Substitutions in a minibinder against a Ridgeia piscesae UspA domain

A leucine on a strand near the end of the chain sits at the center of this site on the UspA domain-containing protein of Ridgeia piscesae. Every structure and binding outcome here is computed, and none is measured.

Target: MTELHTSVVLLSVDSSQQSHYAVDYYLHNLHRPGNTIVISHCVELPENVHRRDALMSPAILLEAWREEENESKVLESKIVSLLLENGIPLSDISTRIERGLKPGRVIVDVIDDVRAELVIMGSRGLGTLRRTILGSVSDYVLHHSNVPVLVVHRPTK

Starting minibinder: DDDDDDDDEPRRRIRSLEIAVEIFRAAVDNASDGSSTVWARYFREGGLLLIIKVPGAFGDDVYIYVRFKPPDKDKKKK

The two are predicted to dock like this:
Amino acid sequence: MTELHTSVVLLSVDSSQQSHYAVDYYLHNLHRPGNTIVISHCVELPENVHRRDALMSPAILLEAWREEENESKVLESKIVSLLLENGIPLSDISTRIERGLKPGRVIVDVIDDVRAELVIMGSRGLGTLRRTILGSVSDYVLHHSNVPVLVVHRPTK
Amino acid sequence: DDDDDDDDEPRRRIRSLEIAVEIFRAAVDNASDGSSTVWARYFREGGLLLIIKVPGAFGDDVYIYVRFKPPDKDKKKK
């Protein structure tokens, strides 16, 4: 009898191609039947609320927030559909959409809250703009997580 | 029941190592053509970082970063 058991896996996603590639890598190389998957998405708020948003009426600002929530739900639905197409039952999938000024910190807090044992992330698509290929969020999570973090980066041409 | 951090620390460390080994084995298996490269970086206070370059599904190189670190000795706050 093996000592291995199913794991709780946090998929930290956004709408970037890097994020979707990371999910695909997990599904085809690491996933085991019975793993519990938590789809995590953190909506980053700008440090000083977007200047145009700061000048808008409360009603217009609320509509902007609702549109952002819609986009997050579309992302969630897209990722859930991908998991279902790959044979993962809905009962093994849950979602966490969070808002925060510091997405890396939020992700680390979600890791602890759901007791994830593995974190899957894509690097940001802006890796070519920095000396490292890791974005600031994935770098933060790599340094602060108490569980293994797999960051998948596919170089763009 | 919330004192399991101290009781569970060796089990969490072992589980993290098992997961890291599975990731490493998967990366090696995907590189059956021998094109994978592995780098390791040790951080005095942060543990080990593995950087794995493997062939991607679309003929490109994919970089996988796997970090595991020992638990913080003073991370717990009550």

That leucine is the target's L150. The binder's third strand pairs with the target's V149, V151 and H153, while its first helix lies across the target's L30, L118 and P148. Each variant is compared with the template, the best design so far.

The first variant combines E22V, D60K, Y65Q and R67Y. Binder E22 and D60 form salt bridges with target R32 and R154, Y65 contacts target I133, L134, L142 and V151, and R67 hydrogen-bonds to the target's L142 backbone. Predicted binding worsens. No reliable pose emerges; lost charge pairing and nonpolar contact may both contribute.

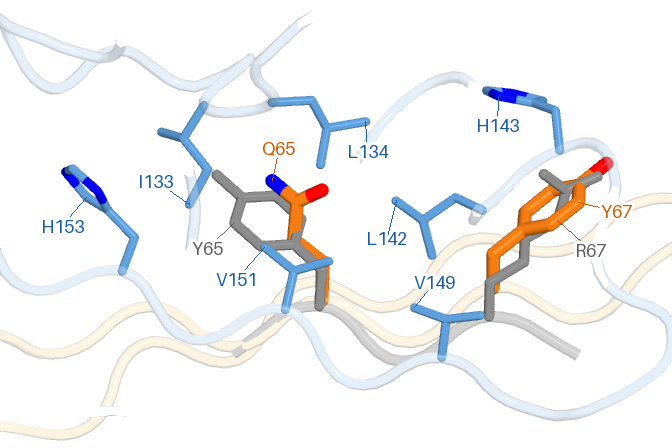
Y65Q and R67Y near target I133, L134, L142 and H143, with old side chains gray, new ones orange and target residues blue. Only one of the repeated predictions is pictured each time, with dashes for its possible hydrogen bonds; the text counts only contacts that most of the models share.

V62T alters a strand residue resting against target Y21. The prediction is no gain, no loss. Threonine touches target Y25 instead, and its similar shape probably makes it an easy exchange.

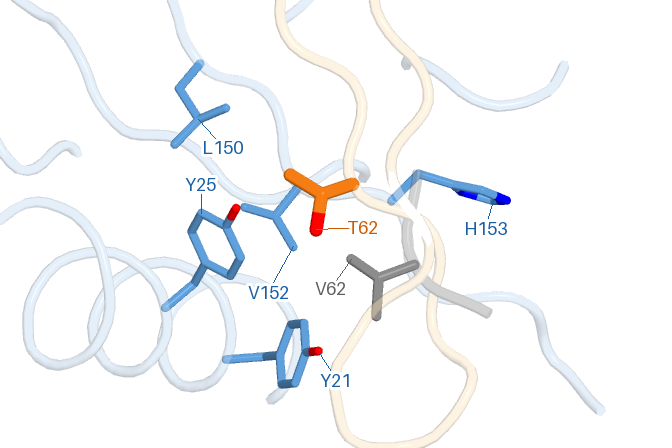
V62T beside target Y21 and Y25.

D60W removes the loop's salt bridge to target R154. This variant is predicted to bind about as well as the template. Its pose is uncertain, so it only hints that the bridge is dispensable.

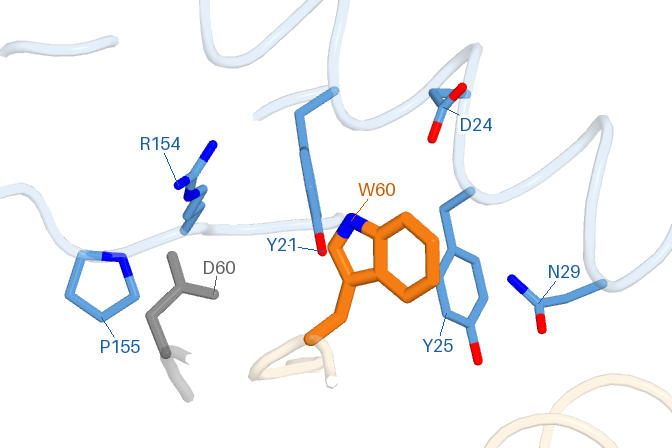
D60W laid onto the earlier pose, near target Y21, Y25 and R154.

T37R changes a first-strand residue with no lasting target contact. It does not move predicted binding. Arginine also stays clear, although binder K69 gains a hydrogen bond to target N146 and binder Y63 leaves target I133.

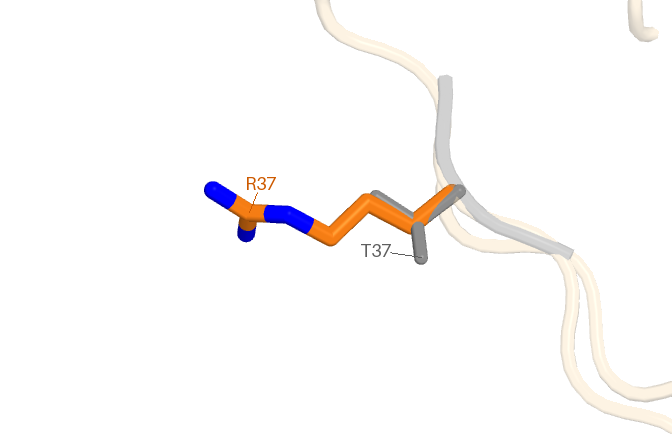
T37R, with no target residue close enough to draw.

V66L enlarges a third-strand residue that grazes target V149 and L150. Predicted binding holds steady. Leucine brushes target P148 and V149. Binder I23 gains target L118, perhaps offset by binder R15 and Y63 losing contact with target H5 and I133.

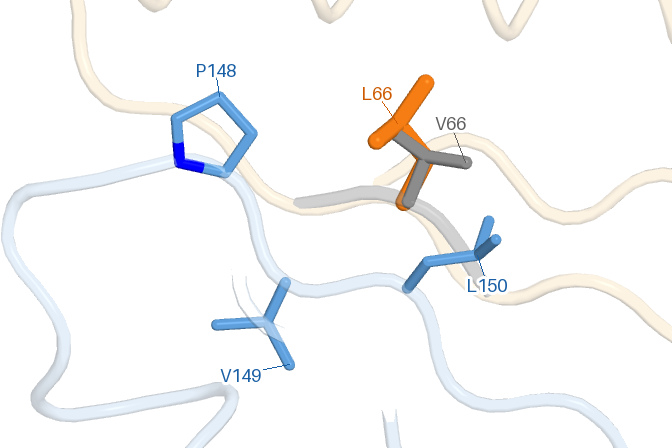
V66L beside target P148, V149 and L150.

F58A trims a loop ring lying against target R154. The model shows neither gain nor loss. Alanine loses the contact, which suggests it contributes little.

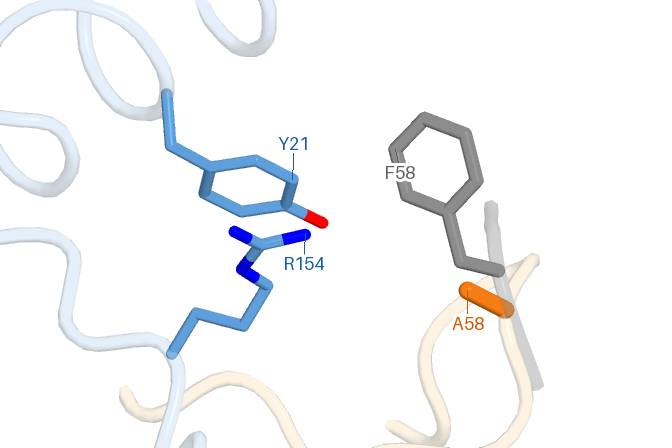
F58A near target Y21 and R154.

R25E, S36L, D60E and I64L come together. Binder R25 and S36 are out of contact, D60 pairs with target R154, and I64 touches target Y25 and L150. This variant is a far stronger predicted binder and becomes the template, with all four substitutions carried forward. E25 and L36 stay clear, E60 keeps the bridge, and L64 additionally reaches target V152. Binder A26, F43 and K69 gain contacts with target N29, H143 and N146. Leucine may fill the nonpolar patch better, but no substitution is isolated.

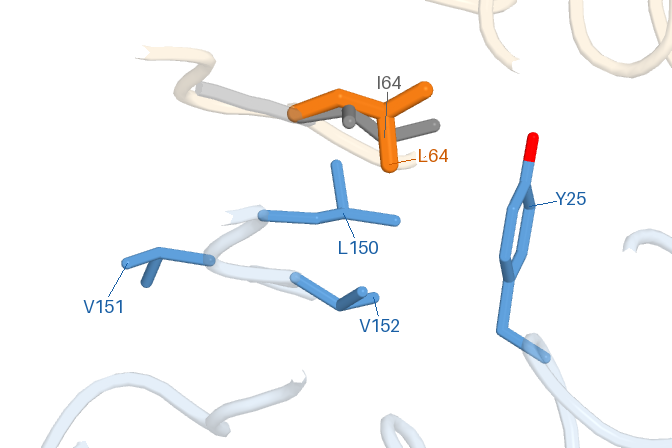
I64L among target Y25, L150 and V152.

The next variant carries I19N, E22R, L49F and R67Q. Binder I19 lies against target E117, L118 and P148, E22 skims target L30 and R32, and L49 touches target L142. R67 hydrogen-bonds to the target backbone at L142, H143 and V149. The combination impairs predicted binding. N19 gains hydrogen bonds but loses P148, R22 brings like charge near R32, and F49 keeps L142. Q67 trades the arginine's hydrogen bonds for one to the target's S145 backbone. Charge repulsion and weaker strand pairing are plausible causes.

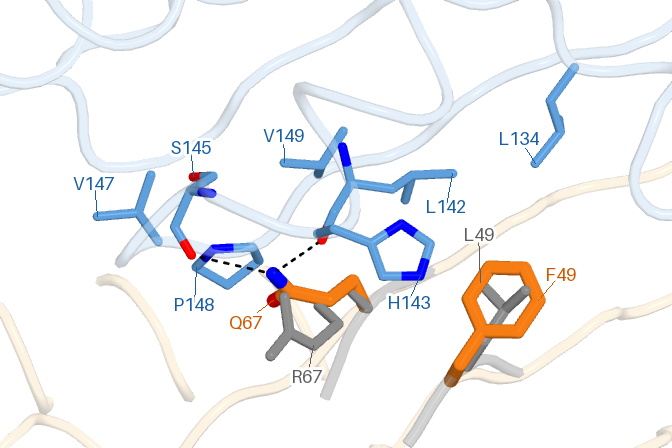
R67Q and L49F near target L142, H143, S145 and V149.

E45D shortens a loop residue hydrogen-bonded to target H143. Predicted binding is unchanged. Aspartate loses the bond, which appears to matter little.

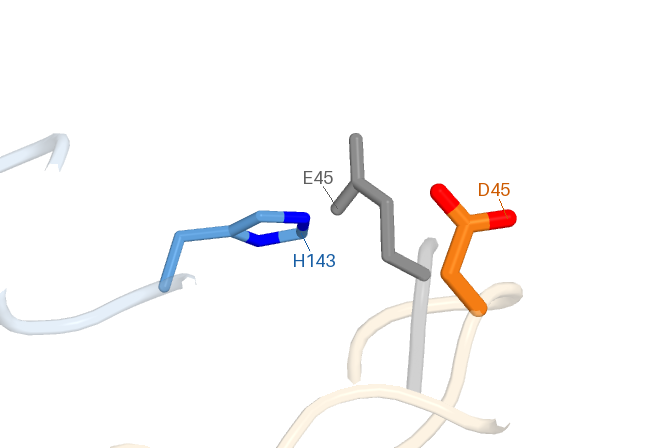
E45D near target H143.

Y63N replaces a ring lying against target H153 and P155. It brings no predicted gain or loss. Asparagine gives up P155 but keeps its contact and backbone pairing with H153, so the pairing probably matters more than the ring.

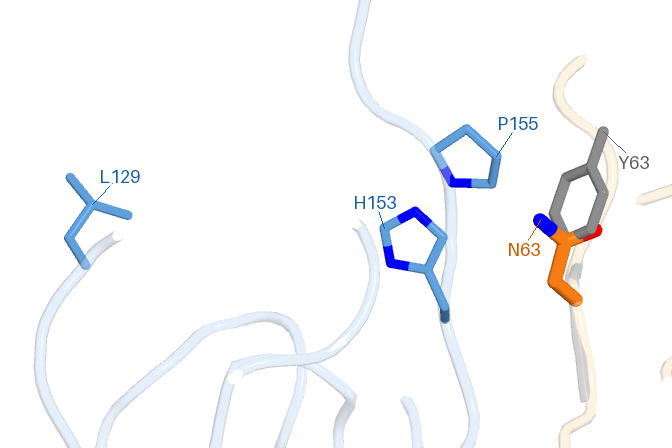
Y63N beside target H153 and P155.

E45K reverses the charge of the glutamate bonded to target H143. The variant's predicted binding matches the template's. Lysine makes no lasting contact, again suggesting that this bond is optional.

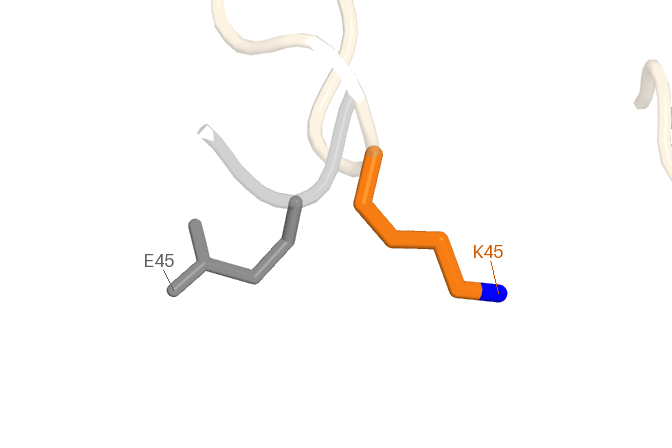
E45K with the old binder laid onto the new pose, and no target residue close enough to draw.

K53Y changes a second-strand residue that does not engage the target. It improves predicted binding and joins the template. Tyrosine does not engage the target either, and only binder E60 gains contact, with target R154. The contacts do not readily explain the gain.

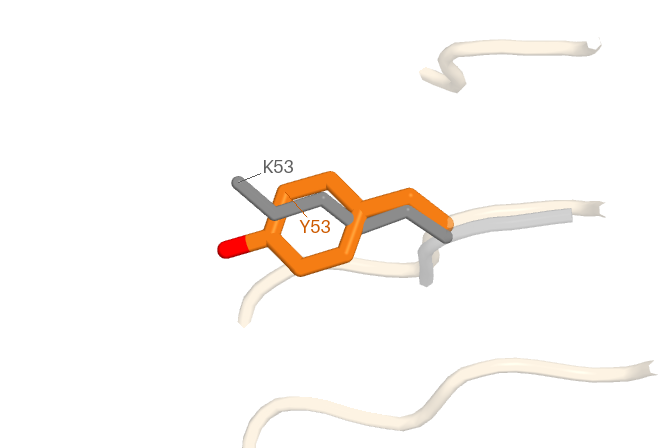
K53Y, with no target residue close enough to draw.

V66L returns on this newer template, where valine still grazes target V149 and L150. Predicted binding improves greatly, and the substitution is kept. Leucine lightly touches both, plus target P148, while binder I23 gains target L118 and binder E60 loses its added contact. Leucine may adjust how the helix sits, but I23 gained the same contact earlier without benefit, so the effect seems to depend on the surrounding sequence.

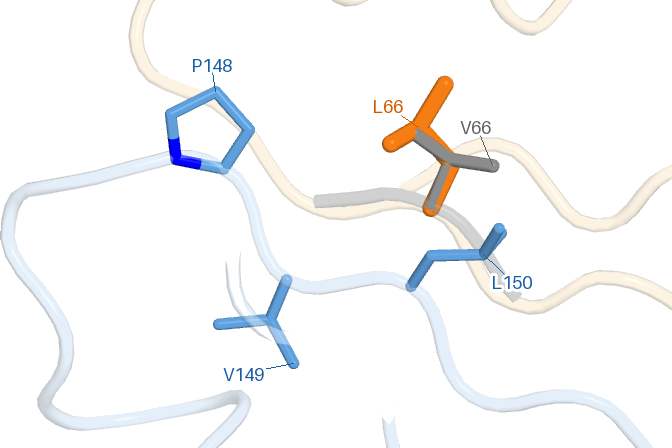
V66L on the later template, beside target P148, V149 and L150.

I23K puts a charge where the helix meets target L30, L118 and L150. The variant is predicted to bind far worse and is dropped. No dependable pose remains, probably because burying a charge among leucines is costly.

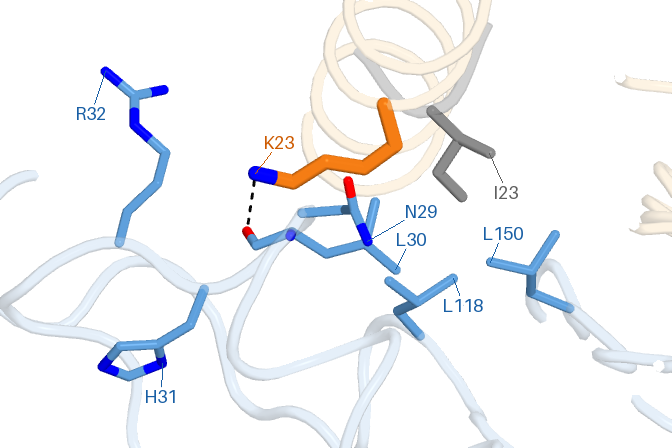
I23K facing target L30, L118 and L150.

L64V shortens the residue spanning target Y25, L150 and V152. This is a far weaker predicted binder than the template. Valine reaches only L150, and binder I23, R67 and F68 lose contacts with target L118, S145 and P148. Underfilling this patch seems to disturb the wider interface.

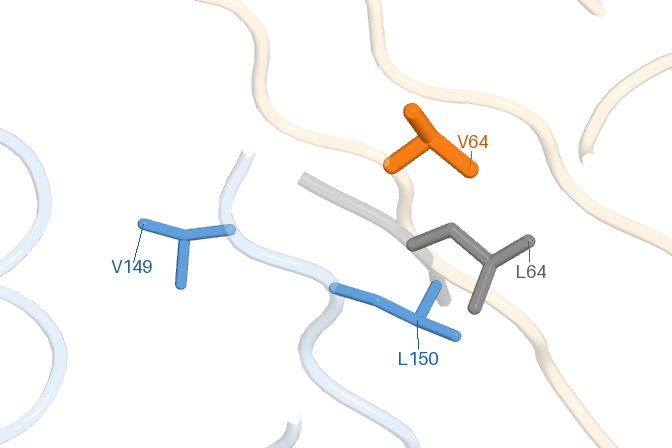
L64V near target V149 and L150, with the old binder laid onto the new pose.

L64K offers a long, charged side chain to the same three target residues. It severely impairs predicted binding. The pose cannot be trusted, but alongside valine the result suggests that this position needs both reach and nonpolar character.

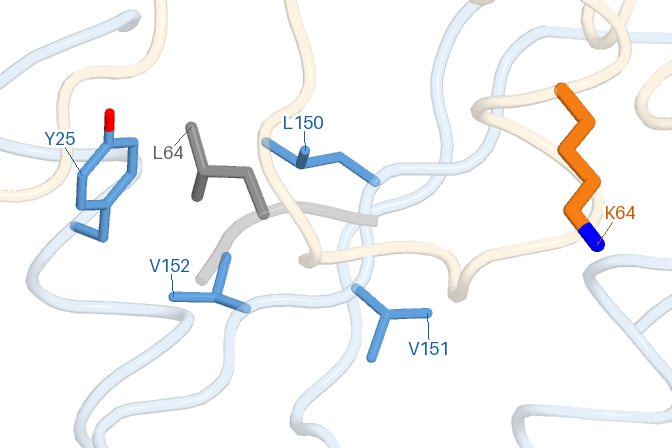
L64K laid onto the earlier pose, near target Y25, L150 and V152.

S16V, F43I, Y63H and F68W are combined. Binder S16 and F68 contact target P148, F43 touches target H143, and Y63 meets target H153 and P155. Predicted binding worsens sharply. V16 and I43 keep their partners, H63 loses P155, and W68 leaves the target. Binder I23 and R67 also lose target L118 and S145. Since asparagine was tolerated at 63, crowding around P148 is a likelier explanation, though it is not tested alone.

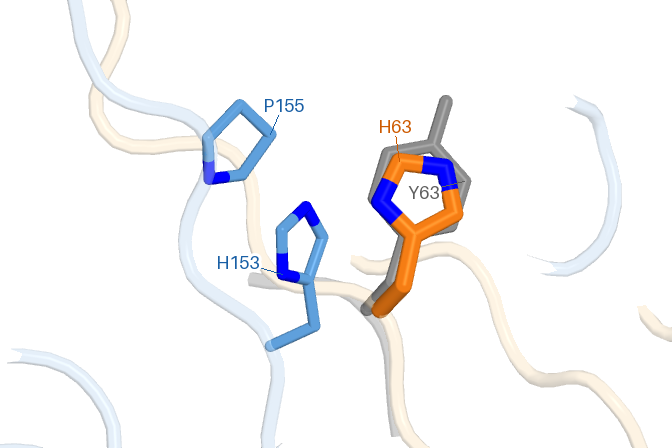
Y63H beside target H153 and P155.

Another variant joins E22V, D61N, L66I and K69G. Binder E22 pairs with target R32, D61 skims target R154 and P155, L66 brushes target P148 through L150, and K69 hydrogen-bonds to target N146. It is predicted to bind far worse and is discarded. V22 trades the bridge for contact with target L30, N61 changes little, I66 rests on L150, and G69 loses the bond. Binder S16 and I23 also lose target P148 and L118. Lost polar contacts and a shifted helix could both be responsible.

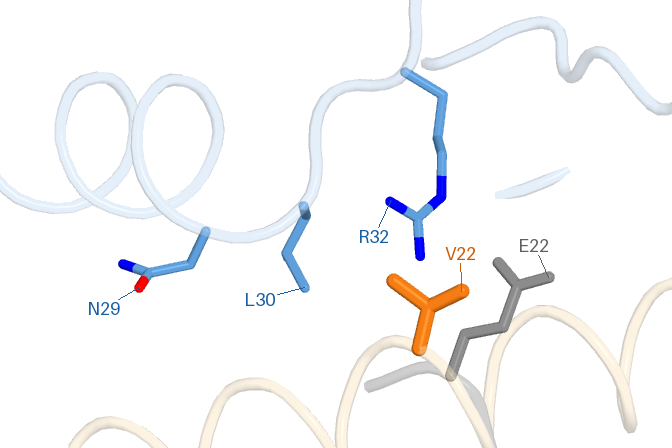
E22V near target N29, L30 and R32.

Y65L replaces a ring that contacts target I133 and L134, on a residue whose backbone pairs with target V151. Predicted binding is no different from the template's. Leucine preserves these interactions, and binder L66 settles against target L150, so an aliphatic side chain seems sufficient.

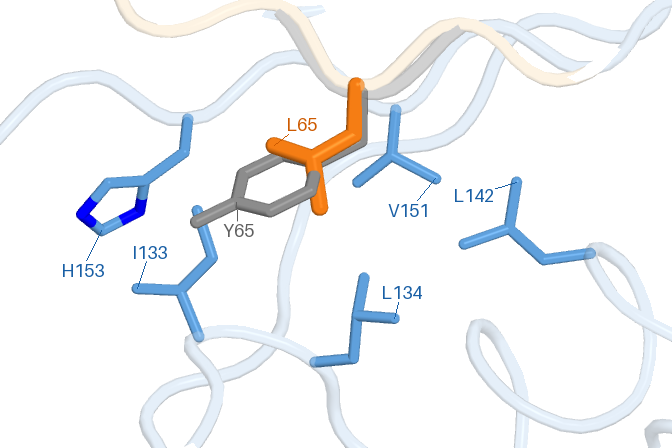
Y65L near target I133, L134 and V151.

The best design carries R25E, S36L, K53Y, D60E, I64L and V66L. It is predicted to bind far better than the start, with a confidently modelled interface.

Final minibinder: DDDDDDDDEPRRRIRSLEIAVEIFEAAVDNASDGSLTVWARYFREGGLLLIIYVPGAFGEDVYLYLRFKPPDKDKKKK

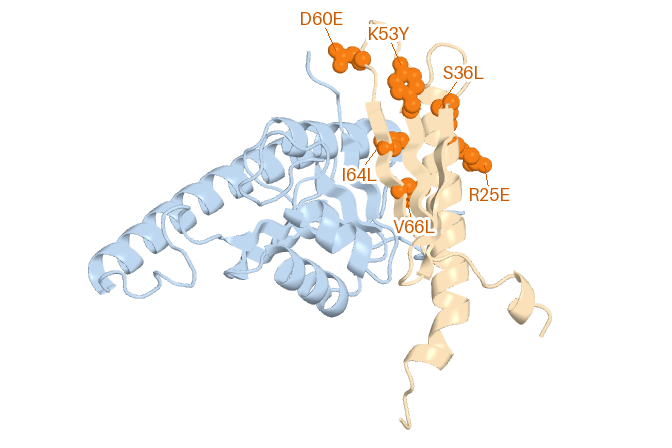
The final complex, with the target pale blue, the binder pale orange and side chains that differ from the start as orange spheres.

The predictions favor a binder strand whose positions 63, 65 and 67 pair with target H153, V151 and V149, with nonpolar side chains covering the surface around target L150. The clearest needs are at binder 23, where isoleucine meets target L30, L118 and L150, and binder 64, where leucine spans target Y25, L150 and V152. Lysine at either position, or valine at 64, should be avoided. Leucine at 66 and tyrosine at 53 are favored in the later templates, apparently indirectly. Position 65 accepts tyrosine or leucine, while 45, 58, 62 and 63 tolerate the single substitutions tried.

Around that core, the predictions favor keeping binder I19 and F68 against target P148, E22 paired with target R32, R67 bonded to the target backbone, and K69 bonded to target N146. The evidence for these is weaker, because each was changed only alongside other residues.